# Substitutions in a minibinder directed at a DUF6968 domain-containing protein

A phenylalanine on a strand of the target, a DUF6968 domain-containing protein, offered an aromatic surface around which side chains of a 72-residue helical minibinder gathered. All structures and binding effects described here were computed, and none was measured.

Target sequence: MGESLQLGSIIATRKLTFTHADASVEAVTLMIGVPVSDGADDWICPYLVKAESFQKFFRMTGVDSMQALIHTVSVLQDELSALARKHVGTFQYLDGEDLMLANPLRRSD

Starting binder sequence: NKSIRQRYLQLAIEIYFVSDTDDVEEVEKLFYRYAKRIISDDEKEVAEEAIKEFKPYFKKGKDYLKKLLYRR

Here is the predicted structure of the unmutated complex.
């Protein structure tokens, strides 16, 4: 029913590492695909988190391509937090645990 | 053509699939965090109605929410 999702052209990429509970480390690629109209009133912006041992492929909707993109960028930190919890480990960016993805203009409540 | 309420319900369901949590209160917390960024004050009541509708659907399980997510 929703299996037709495609990443499309990649518009942004970030390289991360994921450190497992046993201290092993694997490379992770975070990708954002070009927002596309779904043929109705909605736009979707796909994203992929790809590691060797796991991946997450999903998308956010918006009323236009801008909103779909904003929604996707806005959820990435929460997506990575969920994956870290699920797979019992931590992500790093540039050798630090601050992934620099969250909304820098707002504080989490 | 989707109503504003249906769009906020869609957002709540999407946040559920992002967060992968068994705690509906965590989904609600995340929903309002994102809503503060993108919801105008005159849509606040409609967003509240959407999250109220989402909660019983959450109790019906992941397969039910997936069905709602892809209904067009």
């Amino acid at each position: 029913m929703g299996e037709s999702l495609q990443l499309g052209s990649i518009i942004a990429t970030r390289k991360l590492t994921f450190t497992h509970a046993d201290a092993s480390v694997e490379a992770v690629t975070l990708m954002i695909g070009v927002p596309v109209s779904d043929g109705a009133d909605d736009w979707i912006c796909p994203y992929l988190v790809k590691a060797e041992s796991f991946q997450k492929f999903f998308r956010m909707t918006g009323v236009d391509s801008m909103q779909a993109l904003i929604h996707t960028v806005s959820v990435l930190q929460d997506e990575l937090s969920a994956l870290a919890r699920k797979h019992v480990g931590t992500f790093q960016y540039l050798d630090g645990e601050d992934l620099m993805l969250a909304n820098p203009l707002r504080r989490s409540d | 053509n989707k109503s504003i309420r249906q769009r906020y319900l869609q957002l709540a369901i999407e946040i559920y699939f992002v967060s992968d949590t068994d705690d509906v209160e965590e989904v609600e917390k995340l929903f309002y965090r994102y809503a503060k960024r993108i919801i105008s004050d005159d849509e606040k009541e409609v967003a509240e109605e959407a999250i109220k509708e989402f909660k019983p659907y959450f109790k019906k399980g992941k397969d039910y929410l997936k069905k709602l997510l892809y209904r067009r």

That phenylalanine, target F58, was touched by E14, F17 and V18 of the binder's first helix and by L69 of its fourth. The binder's second helix laid R33, Y34 and I38 along a target helix bearing H71, S74, V75 and D78, while binder K2, R7 and R72 formed salt bridges with target D42. Each variant was made from, and compared with, the best design at that point, called the parent sequence. All substitutions were in the binder.

## Variant 1: E14Q

E14Q, in the first helix, was predicted to strengthen binding. Like glutamate, glutamine lay against target F58, M60 and T61 and hydrogen-bonded to both the backbone and side chain of T61, but the salt bridge to target R59 was lost. Binder Y70 also shifted from target M1 to E3. A neutral amide probably cost less to bury beside hydrophobic residues than a carboxylate did. E14Q was carried forward.

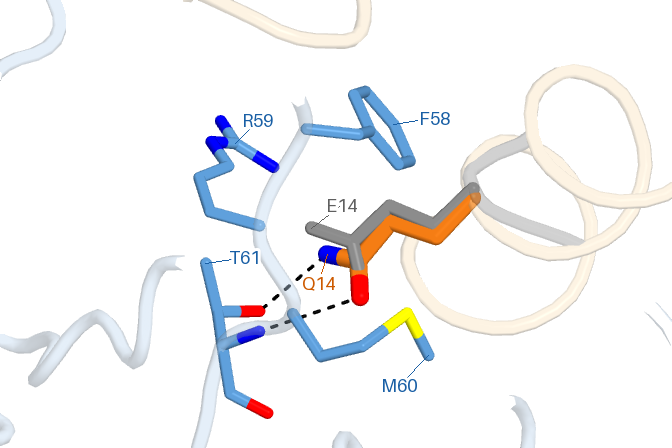
E14Q, with the old side chain in gray, the new one in orange, and target F58, R59, M60 and T61 in blue. Each close-up shows one of several predicted models, with close polar atoms joined by dashes; only those that persist from model to model count as bonds in the text.

## Variant 2: F17G+R37K

Predicted affinity fell sharply with F17G+R37K, and no reliable complex was obtained. In the parent sequence, F17 rested on target F58 and made a backbone hydrogen bond to K56, while R37 lay along target L105 to R107 and bonded to the backbone there. Glycine removed an aromatic ring and may have loosened the first helix, and lysine offered fewer hydrogen-bond donors than arginine. Either change could have been responsible.

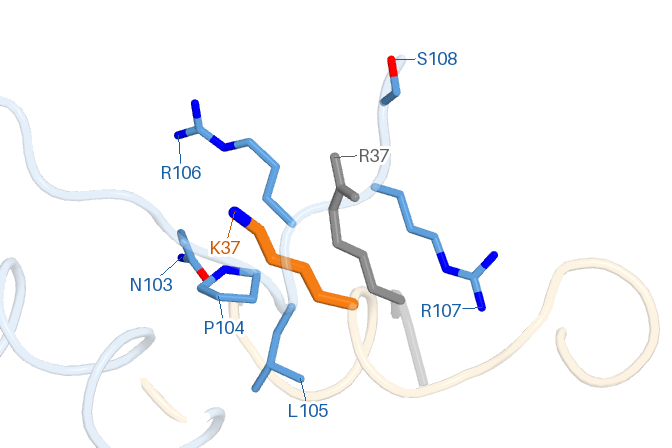
R37K beside the target segment from N103 to S108.

## Variant 3: V18I

V18I was predicted to weaken binding greatly. The valine had sat between the target's strand residue F58 and its helix residues V75, D78 and E79, and with isoleucine the binder could not be placed with confidence. So large an effect from one added carbon suggested that this junction had little spare room.

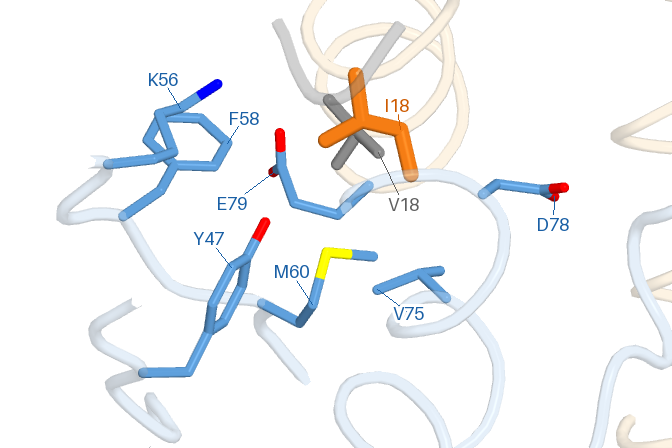
V18I among target F58, M60, V75, D78 and E79.

## Variant 4: I38F

I38F, in the second helix, left predicted affinity essentially unchanged. In the model of this parent sequence, isoleucine touched target L105, whereas phenylalanine lay against target I70 and H71. One patch of packing appeared to have been traded for another of similar worth, and the substitution was not adopted.

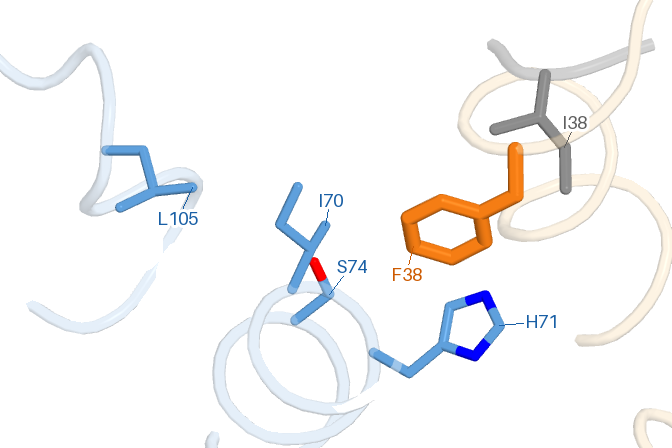
I38F with target I70, H71, S74 and L105.

## Variant 5: R37L+I39F

With R37L+I39F, predicted affinity rose. Leucine, in the second helix, gave up the arginine's contacts with target L105 to R107 and settled on target P104, a nonpolar ring suited to an aliphatic partner. In the following loop, F39 grazed target Q67, where isoleucine had made no lasting contact. Binder R33 also gained packing against target L105. Neither substitution was tested alone, so the gain could not be apportioned, and both joined E14Q in the parent sequence.

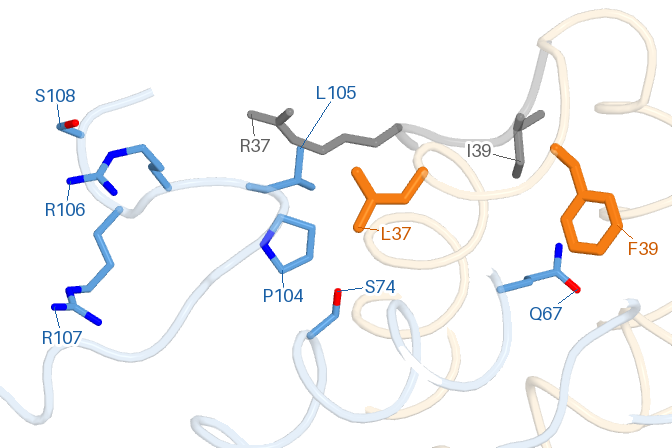
R37L+I39F with target Q67, S74 and the segment from P104 to S108.

## Variant 6: V18F+R33I

A large loss of predicted affinity followed V18F+R33I, which yielded no dependable binding geometry. Phenylalanine put a bulky ring where valine had fitted between target F58 and V75. Isoleucine could not reproduce the salt bridge from R33 to target D78. Crowding and the lost charge pair were both plausible causes.

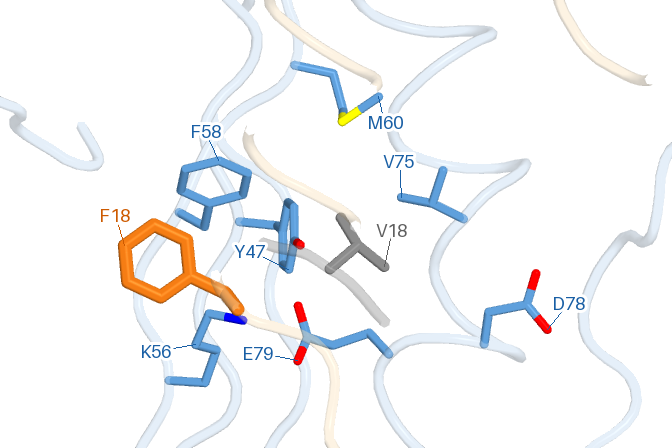
V18F, laid onto the earlier design's pose, among target F58, M60, V75, D78 and E79.

## Variant 7: D20Y

D20Y, in the loop after the first helix, was predicted to weaken binding severely. Aspartate had only brushed target A82, R85 and K86, and tyrosine instead made glancing contact with target K56. Elsewhere, binder I38, L69 and Y70 lost their packing against target H71, R59 and E3, respectively. The ring may have disturbed the seating of the whole binder, besides removing a negative charge near basic residues.

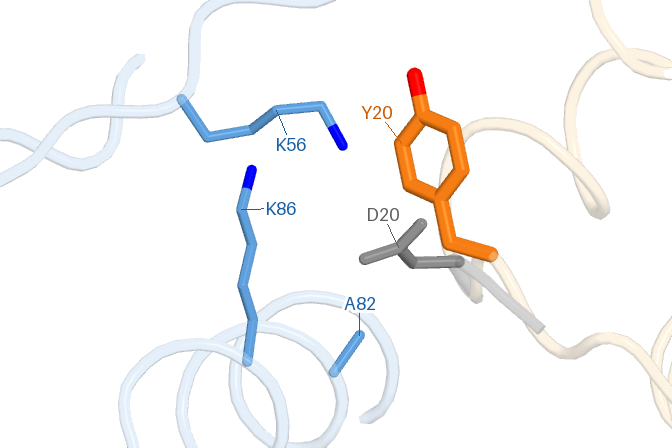
D20Y with target K56, A82 and K86.

## Variant 8: Y34W

Predicted affinity fell with Y34W, in the second helix. Tryptophan retained packing against target S74 and V75 and a hydrogen bond to D78, and reached M60, H71 and L105, but lost the tyrosine's bond to the S74 backbone. New polar contacts formed elsewhere with target D42, R59 and K86, while binder R7, R33 and L37 came away from target V63, L105 and P104, respectively. The larger ring's reach apparently did not repay the lost hydrogen bond and displaced packing.

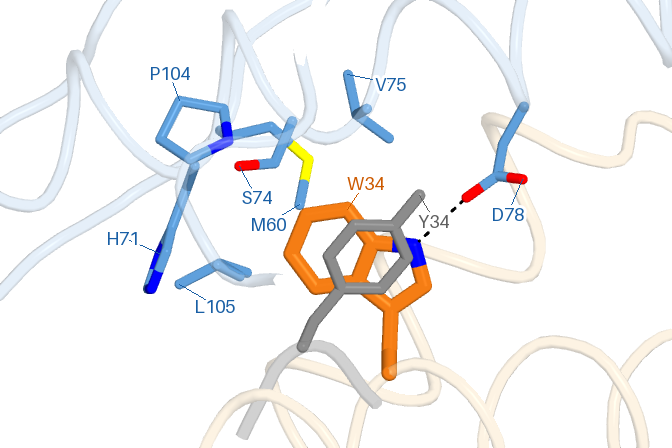
Y34W against target M60, H71, S74, V75, D78 and L105.

## Variant 9: V18L+Y70R

V18L+Y70R was predicted to weaken binding greatly, and the modelled complex became uncertain. Leucine again enlarged the side chain between target F58 and V75, while arginine replaced a fourth-helix tyrosine that had rested on target G2 and E3. The result was consistent with tight space at binder position 18, although Y70R may have contributed.

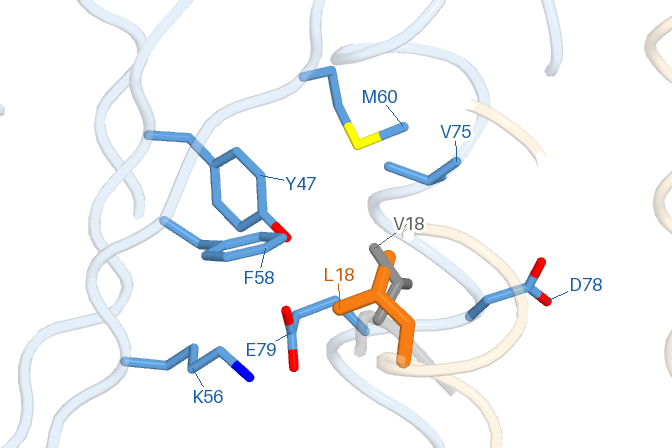
V18L surrounded by target F58, M60, V75, D78 and E79.

## Variant 10: R33Y

R33Y caused a steep fall in predicted affinity and left the binder without a well-defined position. Arginine had paired with target D78 and lain against L105. Tyrosine was neutral and more rigid, so the outcome suggested a need for the positive charge, the flexible reach, or both.

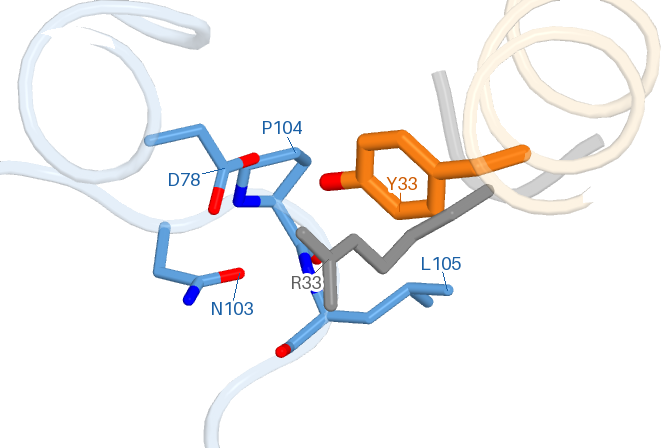
R33Y, superimposed on the earlier design's pose, near target D78, N103, P104 and L105.

## Variant 11: N1H

N1H made no appreciable difference to predicted affinity. Both asparagine and histidine hydrogen-bonded to target D41 through the binder's backbone, which probably explained why the identity of this terminal side chain mattered little. The parent sequence kept N1.

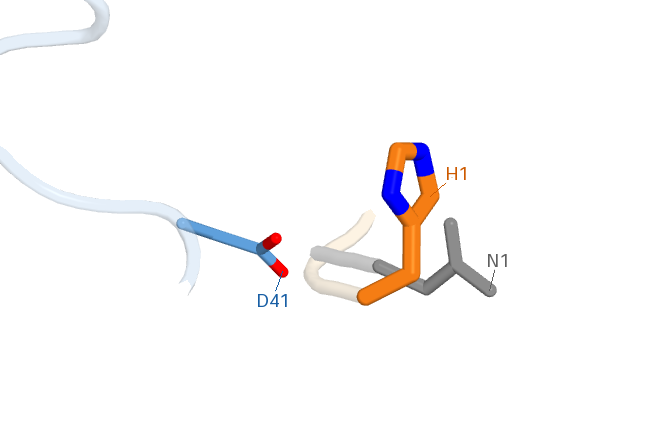
N1H beside target D41.

## Variant 12: V18I

In the parent sequence that now carried R37L+I39F, V18I was again predicted to weaken binding, though less drastically than before. Isoleucine kept the valine's contacts with target F58, V75 and E79, gained M60 and lost D78. The longer side chain seemed to fit only by sitting differently between strand and helix.

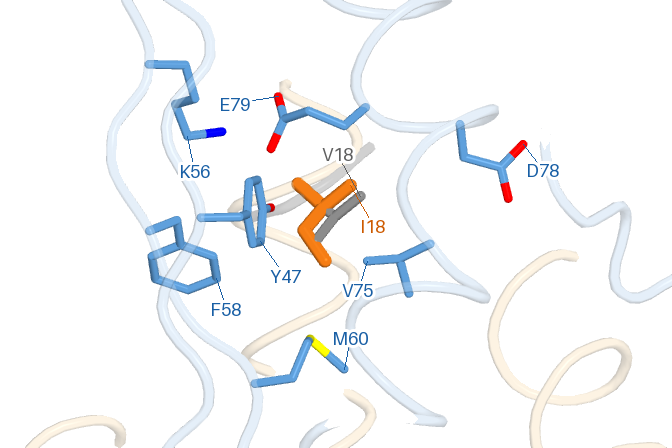
V18I with target Y47, F58, M60, V75, D78 and E79.

## Variant 13: L30H+I38L

Predicted affinity dropped far below that of the parent sequence with L30H+I38L, and no trustworthy arrangement emerged. In the second helix, L30 had made only marginal contact with target D78, and I38 had leaned on target H71. A polar histidine might have upset the binder's own packing, or leucine might have fitted H71 poorly, but the contacts did not settle the cause.

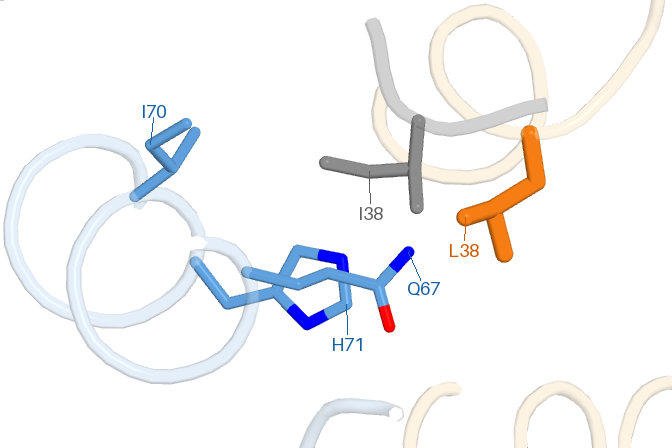
I38L, placed on the earlier design's pose, near target Q67, I70 and H71.

## Variant 14: D20G

D20G lowered predicted affinity. The aspartate's light contacts with target A82, R85 and K86 disappeared, and glycine made no stable replacements. Because both a large and a minimal neutral residue fared worse here, the negative charge probably helped near this basic patch, although glycine may also have made the loop too flexible.

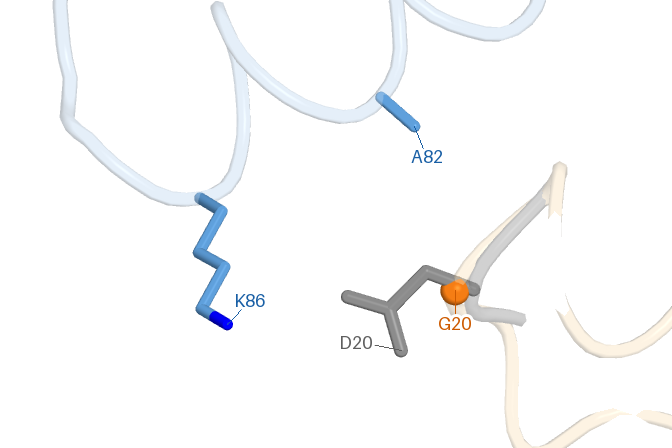
D20G near target A82 and K86.

## Variant 15: R7I

R7I, in the first helix, was predicted to weaken binding severely, with no convincing complex remaining. Arginine had formed a salt bridge with target D42, hydrogen-bonded to the D41 backbone and lain against V63. A short hydrophobic side chain could supply neither polar interaction, which likely removed an anchor on this acidic loop.

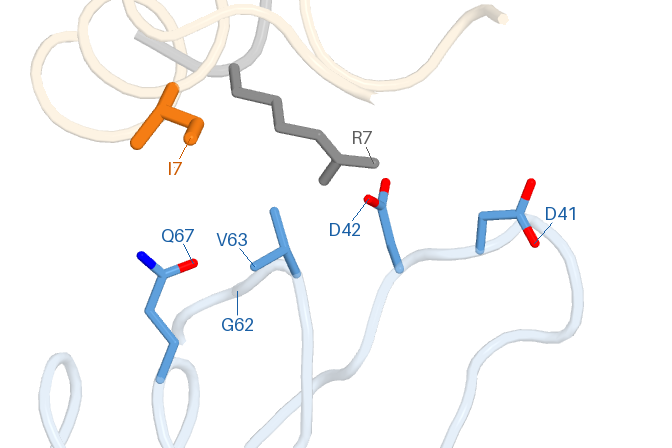
R7I with target D41, D42, G62, V63 and Q67.

## Variant 16: Q14S

Q14S reduced predicted affinity. Serine still touched target F58 and M60 and gained a hydrogen bond to R59, but lost the glutamine's packing and hydrogen bonds with T61. Taken with E14Q, this suggested that the position favored a neutral polar side chain long enough to reach T61.

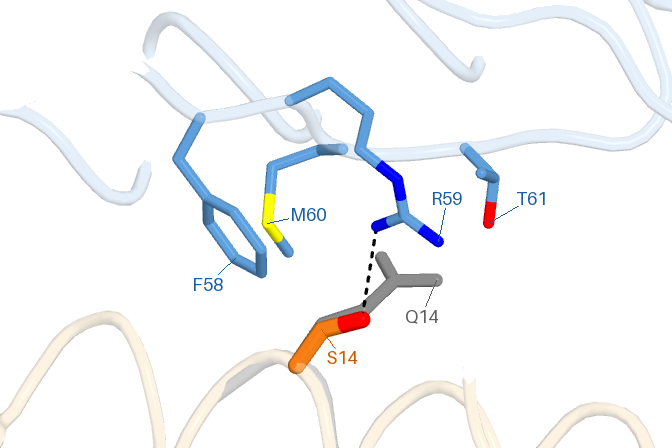
Q14S along target F58, R59, M60 and T61.

## Variant 17: I38F

I38F, retested in the parent sequence containing R37L+I39F, was predicted to strengthen binding. Phenylalanine kept the isoleucine's contact with target H71 and extended it to S74. In addition, binder D20 formed a salt bridge with target K86, and binder Y34 gained packing against target D78. Since I38F had earlier been neutral, the changed neighbors at positions 37 and 39 presumably let the ring lie more favorably on the target helix. The substitution was retained.

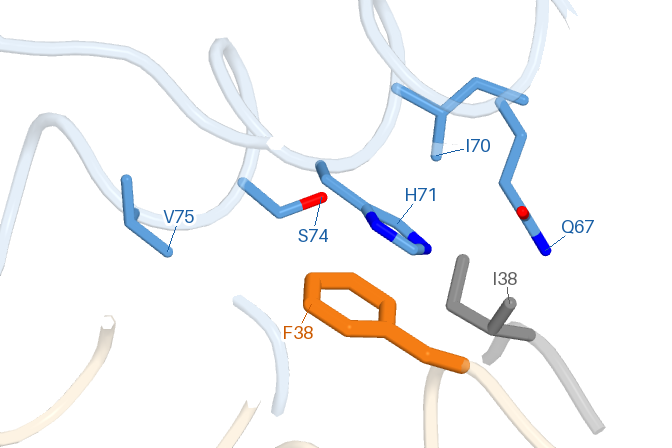
I38F beside target Q67, I70, H71, S74 and V75.

## The design carrying E14Q+R37L+I38F+I39F

The best design overall combined E14Q+R37L+I38F+I39F. Its predicted affinity was far above that of the starting binder, and its interface was modelled with confidence.

Final binder sequence: NKSIRQRYLQLAIQIYFVSDTDDVEEVEKLFYRYAKLFFSDDEKEVAEEAIKEFKPYFKKGKDYLKKLLYRR

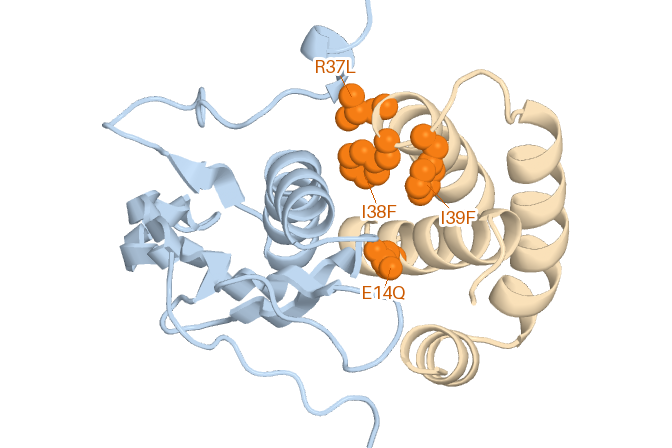
The whole final complex, with the target in pale blue, the binder in pale orange and the side chains of E14Q+R37L+I38F+I39F as orange spheres.

## What the predictions favored for this target

At the center of the site, the predictions favored a close fit around target F58. Binder position 14 did best with glutamine, which was neutral yet reached target T61, and position 18 with a small valine between the target's strand and helix. F17 and L69 completed this packing, although neither was tested alone.

Along the target helix, the preferred binder had tyrosine at position 34, hydrogen-bonded to target S74 and D78, followed by hydrophobic residues at positions 37 to 39. Phenylalanine at 38 helped only once L37 and F39 were present. Around the rim, the predictions favored complementary charges, with binder R7 facing target D42, binder R33 facing target D78, and binder D20 facing target K86.

The changes to avoid, by these predictions, were enlarging V18 or Y34, shortening Q14, and replacing those charged rim residues with neutral ones. Added bulk was not favored when its new contacts came at the expense of well-placed existing ones.